Interviewer: What chemical problem does this site pose for an antibody?

Designer: The target is a response regulatory domain-containing protein from Geoalkalibacter. Its site mixes acidic loop residues with basic side chains and hydrophobic patches on helices. A binder has to cover the greasy parts while giving partners to the charged groups it takes away from water.

Interviewer: The target sequence is: MAKKKILVLDDKHFSRVCSAILEREGFVPVIPESDKFFDTIHRWTDYGLVVASYPIAEKFVEKIQHTGTPVIVLSDFVNHEILESLKQFEICRCLIKPLDFENFIGIVGEMLDDGISIRGGYSLA

The starting antibody Fv, with its heavy and light variable domains, is: VH: QVQLVQSGAEVKKPGSSVKVSCKASGYNFRVSPLHWVRQAPGQGLEWMGVIFPYNGDADYNQRFKGRVTITADESTSTAYMELSSLRSEDTAVYYCARYDYSTYSLGYWGQGTLVTVSS VL: DIVMTQTPLSLSVTPGQPASISCRSSRSLDDILFITPLHWYLQKPGQSPQLLIYKVSNPFIGVPDRFSGSGSGTDFTLKISRVEAEDVGVYYCSQSLDIPSTFGQGTKLEIK

Computed backbone of the complex, before any changes:
């Protein structure tokens, strides 16, 4: 079976680091290269996981929440506004920056596998 | 607390090279890009390049392509910037600065290293 | 390269009066992810640059609330509501949308 893609939605510098880490572990990261990327993406289910910083993840809620696609939200802190935003995602984990890479990779693996079999809610990690 | 401590001032002759070090502490060096910015006397800030310590990748300002090399040593949490074929117009203060993922900008700067190029 | 143009290049202000610095980019800084990576730095005399405002309007830790940033697209503004003596220095806008990152020419703020 083809490996599922991981969509990375973040700043150019972080996305580059995140993608390098994911590739080293055998995952398939995808980084948007231009505005046209979003004009043509209508099958969010082609992605097994989305990794995005808050508030970027919030901009894509309507596109993701009906797909069952799991989301990792990256944030500098946790507050009431962020917690309310996370409730909008069907399958979500929030990670606090700066990332622990071993923990991040473990969660990616869990969500790619568990995202198929687990639905409803979010967690803080 | 984040700290970036740079090597000391240097005086160089035209045509030679200089290598400035930047020792980082207080954060995970591997995952935060580190930038180099210079400032000629009485002039503004000029971006030179960035190092990604995780895999050793670097990007450079085209104005310096072929003369600048930026590297990182994870074991010592130290980045290096080497500028070759020095000219008098390379006289400047050289800064390292840490890319801060939360701000998408350069939140922490080293103290600067004065490099003087004169014959 | 994205060219950043600041106006004015020099500013002399009576203490307690407002100041405003304009920054224009040669092309839109709007990101495909709706991030606008336009930042403001202050370099006080004899010091390294310090981050003031990131992503247009967000004050960095420890920055007084008299500093504010605004703008979008190609036009950005830094405002100081009441200039104090400690605000003396050179202000730079910067973009981190593209490589290379670029800075404005700087605006030197002095006290009358």
């Amino acid at each position: 079976m083809a490996k599922k893609k991981i969509l990375v939605l973040d700043d150019k510098h972080f996305s580059r680091v995140c993608s390098a880490i994911l590739e080293r572990e055998g995952f398939v990261p995808v980084i948007p290269e231009s505005d046209k990327f979003f004009d043509t993406i209508h099958r969010w289910t082609d992605y097994g996981l989305v990794v995005a910083s808050y508030p970027i993840a919030e901009k894509f809620v309507e596109k993701i929440q009906h797909t069952g696609t799991p989301v990792i939200v990256l944030s500098d802190f946790v507050n009431h506004e962020i917690l309310e935003s996370l409730k909008q995602f069907e399958i979500c984990r929030c990670l606090i920056k700066p990332l622990d890479f071993e923990n991040f990779i473990g969660i990616v693996g869990e969500m790619l596998d568990d995202g198929i079999s687990i639905r409803g809610g979010y967690s803080l990690a | 607390q984040v700290q970036l401590v740079q090597s000391g001032a240097e005086v160089k002759k035209p045509g030679s090279s200089v290598k400035v070090s930047c020792k980082a502490s207080g954060y995970n060096f591997r995952v935060s890009p580190l930038h180099w910015v210079r400032q000629a006397p009485g002039q503004g800030l000029e971006w030179m390049g960035v190092i990604f310590p995780y895999n050793g990748d670097a990007d450079y300002n085209q104005r310096f392509k072929g003369r600048v090399t930026i590297t990182a040593d994870e074991s010592t949490s130290t980045a290096y910037m080497e500028l070759s074929s020095l000219r008098s117009e390379d006289t400047a203060v050289y800064y390292c600065a840490r890319y801060d993922y939360s701000t998408y900008s350069l939140g922490y700067w080293g103290q600067g290293t004065l490099v003087t190029v004169s014959s | 390269d994205i060219v950043m143009t600041q106006t004015p290049l020099s500013l002399s202000v009576t203490p307690g009066q407002p100041a405003s610095i304009s920054c224009r980019s040669s092309r839109s800084l709007d990101d495909i992810l709706f991030i606008t990576p336009l930042h403001w730095y202050l370099q006080k005399p004899g010091q390294s640059p310090q981050l003031l405002i990131y992503k247009v309007s967000n004050p960095f830790i420890g920055v007084p609330d008299r500093f504010s940033g605004s703008g979008s697209g190609t036009d950005f503004t830094l405002k100081i509501s009441r200039v104090e003596a400690e605000d003396v220095g050179v202000y730079y806008c910067s973009q981190s949308l593209d490589i290379p990152s670029t800075f404005g020419q700087g605006t030197k703020l002095e006290i009358k």

Numbering runs sequentially along each chain, without an antibody scheme. What kind of evidence do we have?

Designer: Every structure and outcome here is a computed prediction, with no binding measured. Each mutant is built on the incumbent, the best design so far, and compared with it.

Interviewer: What happens with heavy Tyr99→Asn, in CDR-H3?

Designer: It scores far below the starting design. The tyrosine hydrogen-bonds to target Asp11 and rests against target His13, whereas the mutant cannot be placed reliably on the target. Asparagine may be too short to do the same job, but there is no trustworthy structure to check. Tyrosine stays.

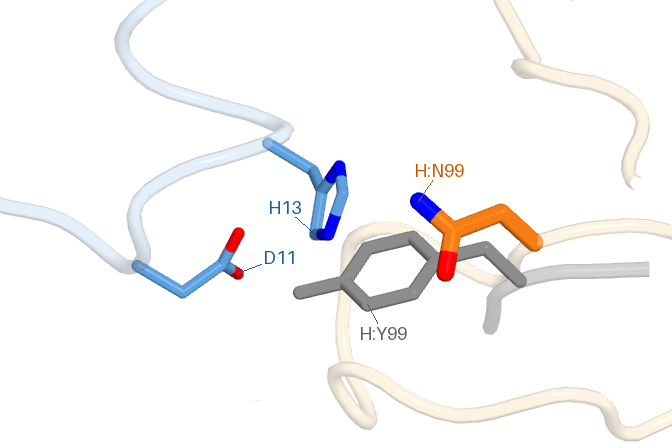
Heavy Tyr99→Asn is shown with the old side chain in gray, the new one in orange, and target Asp11 and His13 in blue. Only one of the repeated predictions is pictured each time, with dashes for its possible hydrogen bonds; the discussion ignores those that don't recur across predictions.

Interviewer: And heavy Tyr101→Glu, in the same loop?

Designer: This mutant is expected to be a stronger binder and becomes the incumbent. Glutamate keeps the tyrosine's packing against target Phe14 and Lys97 and adds target Pro98. It also makes a backbone hydrogen bond with Lys97 and bonds to the backbone of target Leu99. A carboxylate is a good partner for an exposed backbone amide, which may be why it suits this loop.

Its neighbours adjust too. Heavy Tyr99 now packs against target Phe14 and bonds to its backbone, and heavy Ser102 bonds to target Asp76, although heavy Asp57 loses its salt bridge to target Arg16.

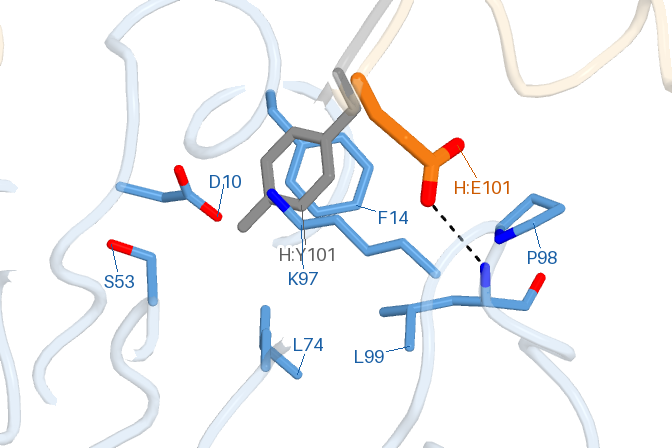
Heavy Tyr101→Glu appears among target residues including Phe14, Lys97, Pro98 and Leu99.

Interviewer: How does heavy Ser102→Val fare, next door?

Designer: It falls far below the incumbent, so serine is kept. The serine hydrogen-bonds to target Asp76, and with valine the prediction settles on no dependable complex. My inference is that a branched hydrocarbon, with no hydroxyl to donate a bond, sits poorly beside that carboxylate.

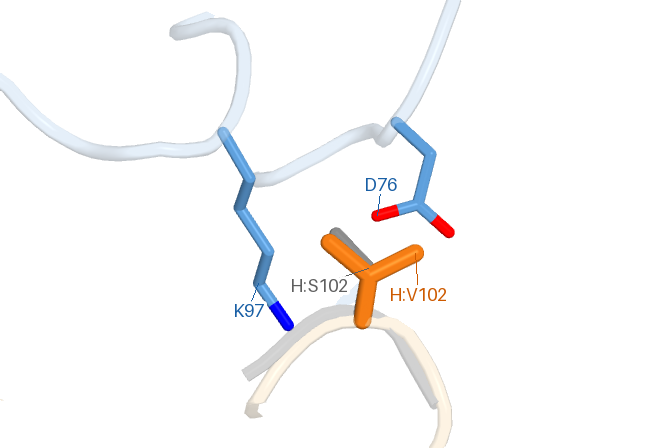
Heavy Ser102→Val is laid onto the earlier design's pose, beside target Asp76 and Lys97.

Interviewer: What about heavy Val31→Thr, in CDR-H1?

Designer: It scores about level with the incumbent, and valine remains. Either residue lies against target Phe101, and a new contact between heavy Val50 and target His13 brings no evident benefit. Threonine has nearly valine's shape, so this spot may care more about shape than about an added hydroxyl.

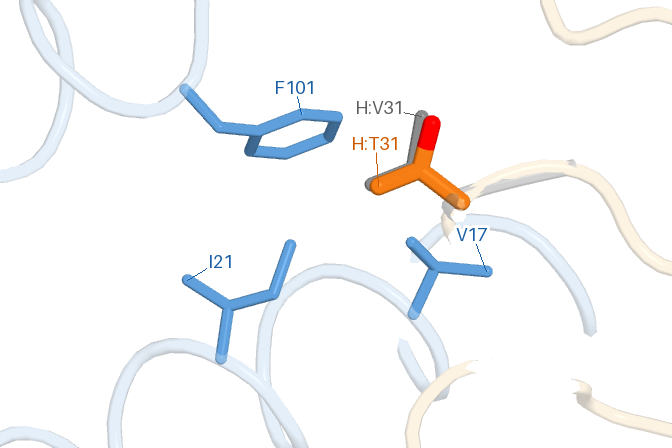
Heavy Val31→Thr is drawn with target Val17, Ile21 and Phe101.

Interviewer: What does light Ile32→Tyr do, in CDR-L1?

Designer: It scores above the incumbent and is carried forward alongside heavy Glu101. Isoleucine touches target Ser34 and Asp35. Tyrosine retains those contacts, reaches target Pro32 and Phe38, and hydrogen-bonds to the Pro32 backbone. This junction of loop and helix seems to suit a long, flat side chain with a polar tip.

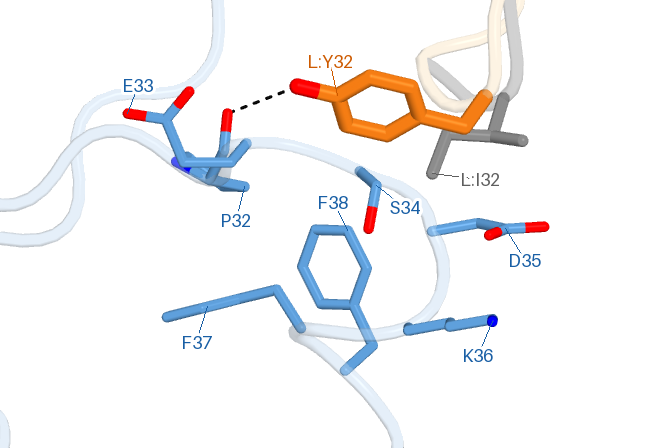
Light Ile32→Tyr is shown along the target stretch from Pro32 to Phe38.

Interviewer: Back in CDR-H3, what comes of heavy Tyr104→Trp?

Designer: The mutant is expected to be a much weaker binder and is dropped. Tyrosine packs against target Asp10 and Asp11 while hydrogen-bonding to target Asp10 and Lys97. Tryptophan keeps the packing and adds target Ile56, but those hydrogen bonds disappear. Heavy Asp57 regains its salt bridge to target Arg16 without rescuing the design. Extra ring surface is probably a poor substitute for a hydroxyl among these charges.

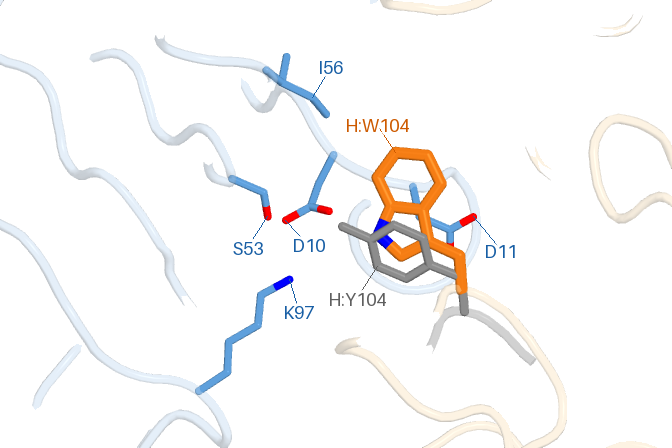
Heavy Tyr104→Trp appears with target Asp10, Asp11, Ser53, Ile56 and Lys97.

Interviewer: And heavy Asp59→Gln, in CDR-H2?

Designer: That scores far below the incumbent. Aspartate forms a salt bridge with target Arg16. Glutamine still hydrogen-bonds to the arginine and lies against it, but carries no charge. Since heavy Asp57 no longer pairs with Arg16 in the incumbent, the negative charge at position 59 may be especially valuable. Aspartate stays.

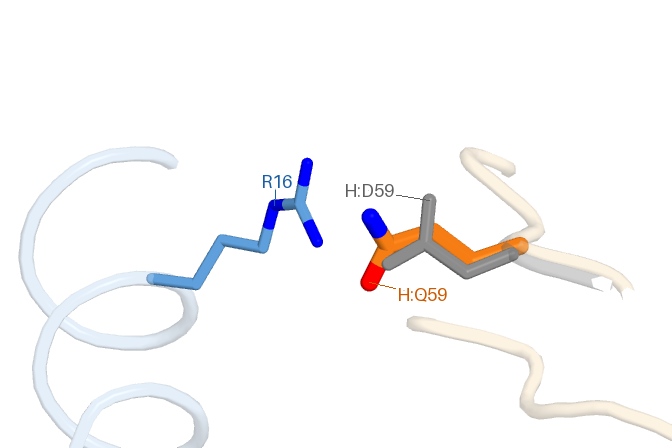
Heavy Asp59→Gln is shown next to target Arg16.

Interviewer: Where does light Ile35→Pro, in CDR-L1, land?

Designer: Far below the incumbent, which keeps its isoleucine. That side chain touches target Asp11 and Ile56, while proline meets target Pro55 instead. Nearby, light Tyr32 loses its packing and hydrogen bond with target Pro32, though it and light Phe34 find other contacts. Heavy Tyr104 also loses its bond to target Lys97. Proline restricts the backbone, so it plausibly reshapes the loop and displaces its neighbours.

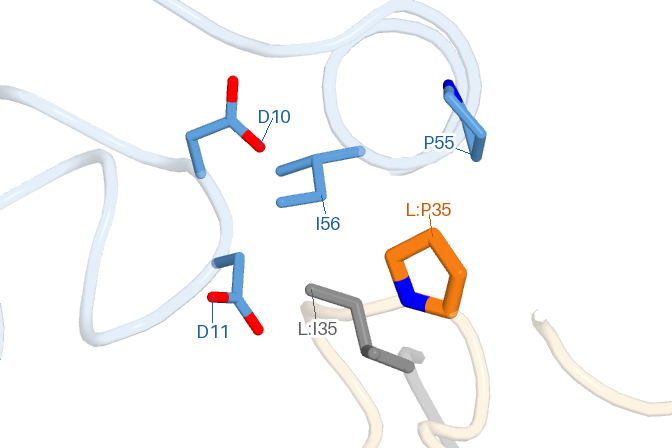
Light Ile35→Pro is drawn with target Asp10, Asp11, Pro55 and Ile56.

Interviewer: What is the prediction for heavy Tyr99→His?

Designer: A much weaker binder is expected, so the incumbent stands. In this design, tyrosine lies against target Asp11, His13 and Phe14, and hydrogen-bonds to Asp11 and the Phe14 backbone. Histidine preserves the Asp11 bond and the His13 packing but has no contact with Phe14. The smaller ring apparently cannot span the whole patch.

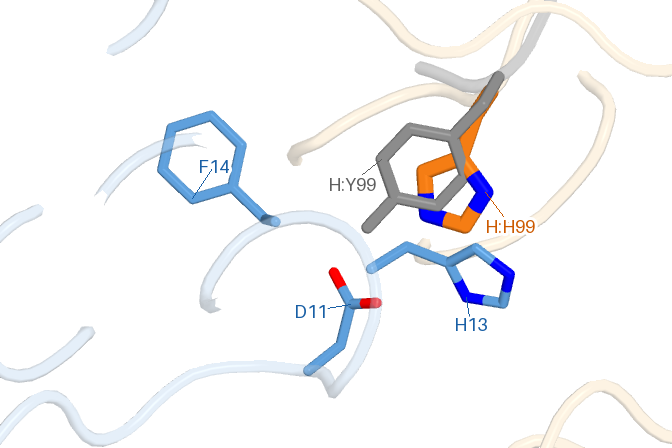
Heavy Tyr99→His appears beside target Asp11, His13 and Phe14.

Interviewer: How about heavy Tyr104→Ser?

Designer: The incumbent scores far above this mutant and stays. Serine touches and hydrogen-bonds to target Asp11, giving up the tyrosine's bonds to target Asp10 and Lys97. The effect spreads through CDR-H3: heavy Tyr99 loses its hold on target Phe14, and heavy Glu101 loses its backbone bond with Lys97. A hydroxyl alone seems insufficient without the ring that positions it.

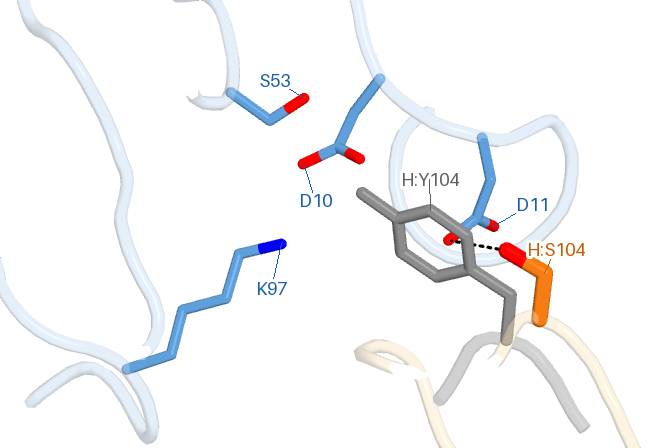
Heavy Tyr104→Ser is shown with target Asp10, Asp11, Ser53 and Lys97.

Interviewer: And heavy Tyr104→Arg?

Designer: It is expected to bind much more weakly and is set aside. Arginine replaces the tyrosine's contacts with salt bridges to target Asp10 and Asp11 and a hydrogen bond to target Ser53. However, it also puts a positive charge near target Lys97. Elsewhere, heavy Asp57 pairs with target Arg16 but approaches the like-charged target Glu23, and light Tyr32 loses its bond to target Pro32. Repulsion and rearrangement may outweigh the new bridges, whereas neutral tyrosine can sit between an acid and a base.

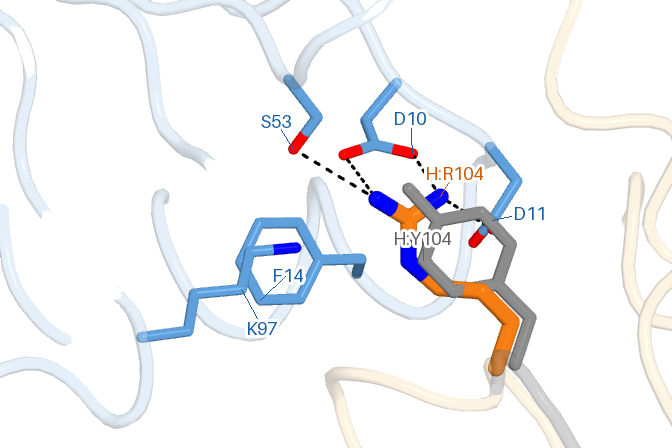
Heavy Tyr104→Arg is drawn among target Asp10, Asp11, Phe14, Ser53 and Lys97.

Interviewer: What does heavy Tyr99→Asn do now that heavy Glu101 and light Tyr32 are present?

Designer: Again it scores far below the incumbent and is discarded. Tyrosine spans target Asp11, His13 and Phe14, while the asparagine mutant has no reliable docked arrangement. The mutations carried forward do not appear to compensate for the shorter side chain.

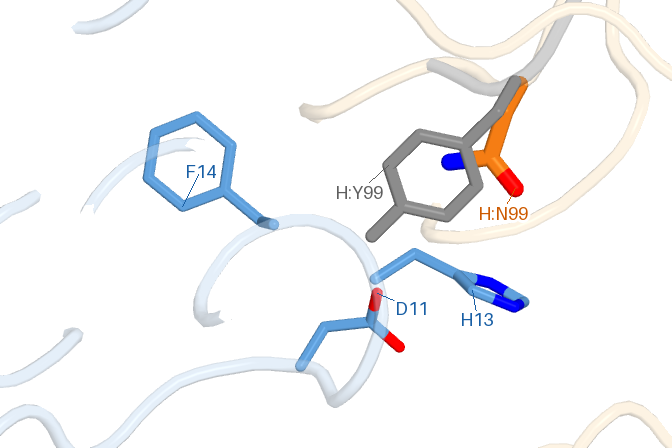
Heavy Tyr99→Asn is shown near target Asp11, His13 and Phe14.

Interviewer: What about heavy Tyr99→Trp?

Designer: This is expected to be a far weaker binder, so tyrosine remains. Tryptophan still covers target Asp11, His13 and Phe14, but bonds to neither Asp11 nor the Phe14 backbone. Light Ile35 also loses contact with target Ile56. That suggests aromatic coverage needs a well-placed polar group to go with it.

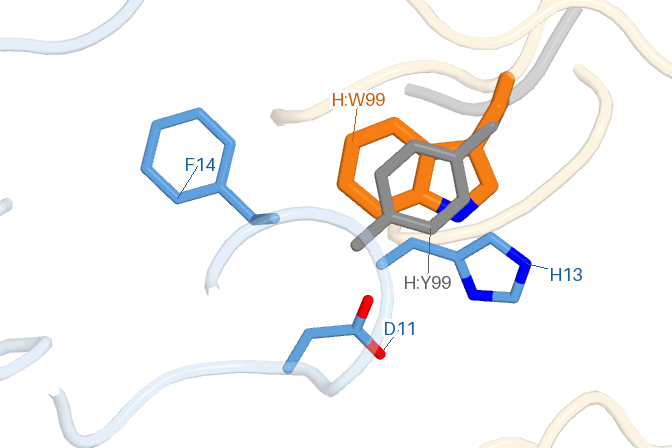
Heavy Tyr99→Trp appears with target Asp11, His13 and Phe14.

Interviewer: How does heavy Tyr99→Lys compare?

Designer: It scores below the incumbent and is not kept, though the drop is smaller than for the other replacements here. Lysine forms a salt bridge with target Asp11, hydrogen-bonds to target His13, and packs against His13 and target Phe14. The tyrosine's bond to the Phe14 backbone is missing, and heavy His35 loses contact with His13. Length combined with a polar end may reproduce part of what tyrosine offers.

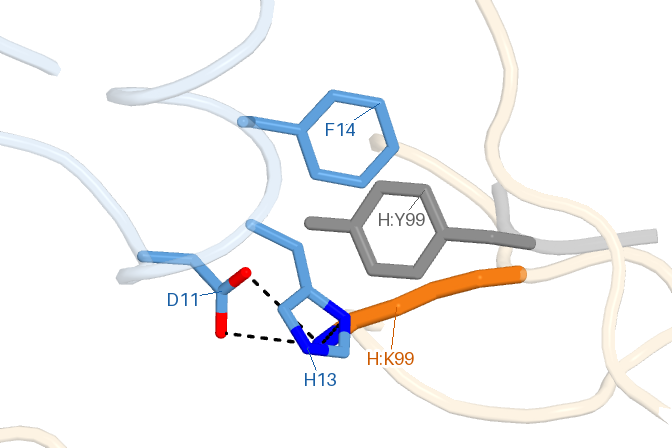
Heavy Tyr99→Lys is drawn beside target Asp11, His13 and Phe14.

Interviewer: And heavy Tyr99→Thr?

Designer: The mutant comes in far below the incumbent, which is unchanged. No credible complex emerges, so there are no new contacts to explain the result. Threonine presumably lacks the reach that lets tyrosine connect target Asp11 with Phe14.

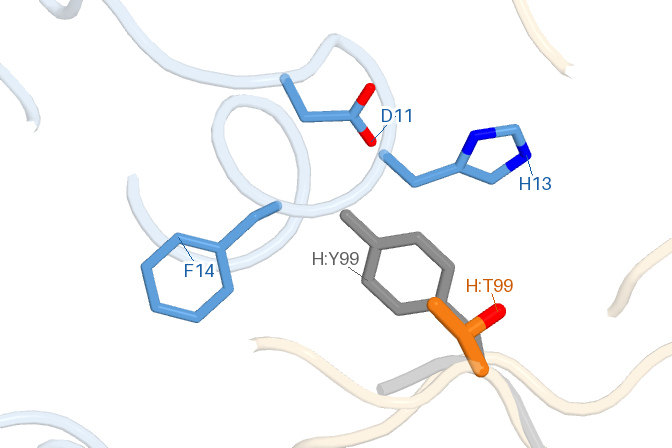
Heavy Tyr99→Thr is laid onto the earlier design's pose, with target Asp11, His13 and Phe14.

Interviewer: What happens with heavy Tyr54→Val, in CDR-H2?

Designer: It is expected to be a stronger binder and takes over as the incumbent. Tyrosine lies against target Ala20, Ile21 and Arg24, and valine keeps only Ala20 and Ile21. Heavy Tyr104 also loses its hydrogen bond to target Lys97. These losses do not explain the gain, although a compact hydrophobic residue may fit this helix face more comfortably.

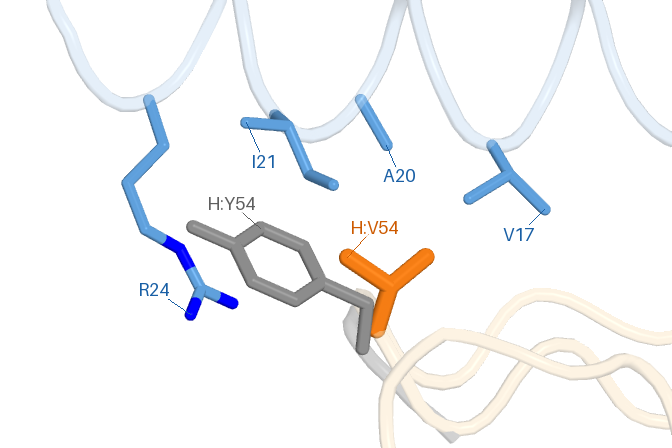
Heavy Tyr54→Val is shown with target Val17, Ala20, Ile21 and Arg24.

Interviewer: Which design is best overall?

Designer: The one combining heavy Tyr101→Glu, light Ile32→Tyr and heavy Tyr54→Val. It scores far above the start, and its interface is predicted with confidence.

Its sequence is: VH: QVQLVQSGAEVKKPGSSVKVSCKASGYNFRVSPLHWVRQAPGQGLEWMGVIFPVNGDADYNQRFKGRVTITADESTSTAYMELSSLRSEDTAVYYCARYDESTYSLGYWGQGTLVTVSS VL: DIVMTQTPLSLSVTPGQPASISCRSSRSLDDYLFITPLHWYLQKPGQSPQLLIYKVSNPFIGVPDRFSGSGSGTDFTLKISRVEAEDVGVYYCSQSLDIPSTFGQGTKLEIK

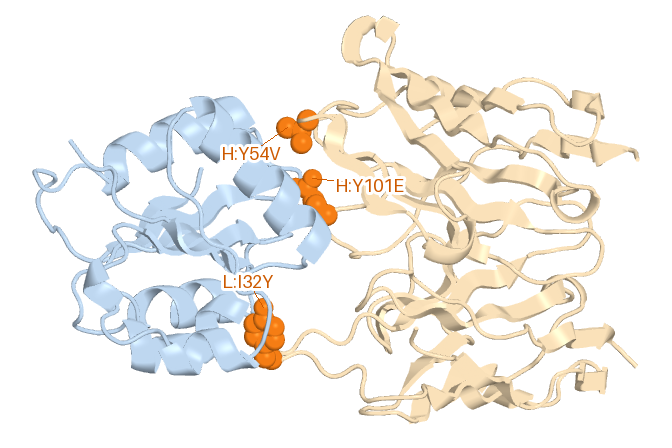
The whole final complex shows the target in pale blue and the binder in pale orange, with the changed side chains, heavy Val54, heavy Glu101 and light Tyr32, as orange spheres.

Interviewer: So what does this target want from a binder?

Designer: The predictions favor precisely placed polar groups in CDR-H3. That means tyrosine at heavy 99, spanning target Asp11, His13 and Phe14, and tyrosine at heavy 104, which in the best design bonds to target Asp10 and Ser53. Between them, glutamate at heavy 101 suits the target backbone from Lys97 to Leu99, and serine at heavy 102 suits target Asp76.

Around that core, they favor a negative charge at heavy 59 facing target Arg16 and a compact hydrophobe at heavy 54 against target Ala20 and Ile21. Tyrosine at light 32 reaches target Pro32 and Phe38, and isoleucine at light 35 covers target Ile56. Heavy 31 accepts valine or threonine.

They disfavor proline at light 35, valine at heavy 102 and a neutral amide at heavy 59. At heavy 99 and 104, the shorter, bulkier and positively charged replacements all score below tyrosine, even when they form new salt bridges.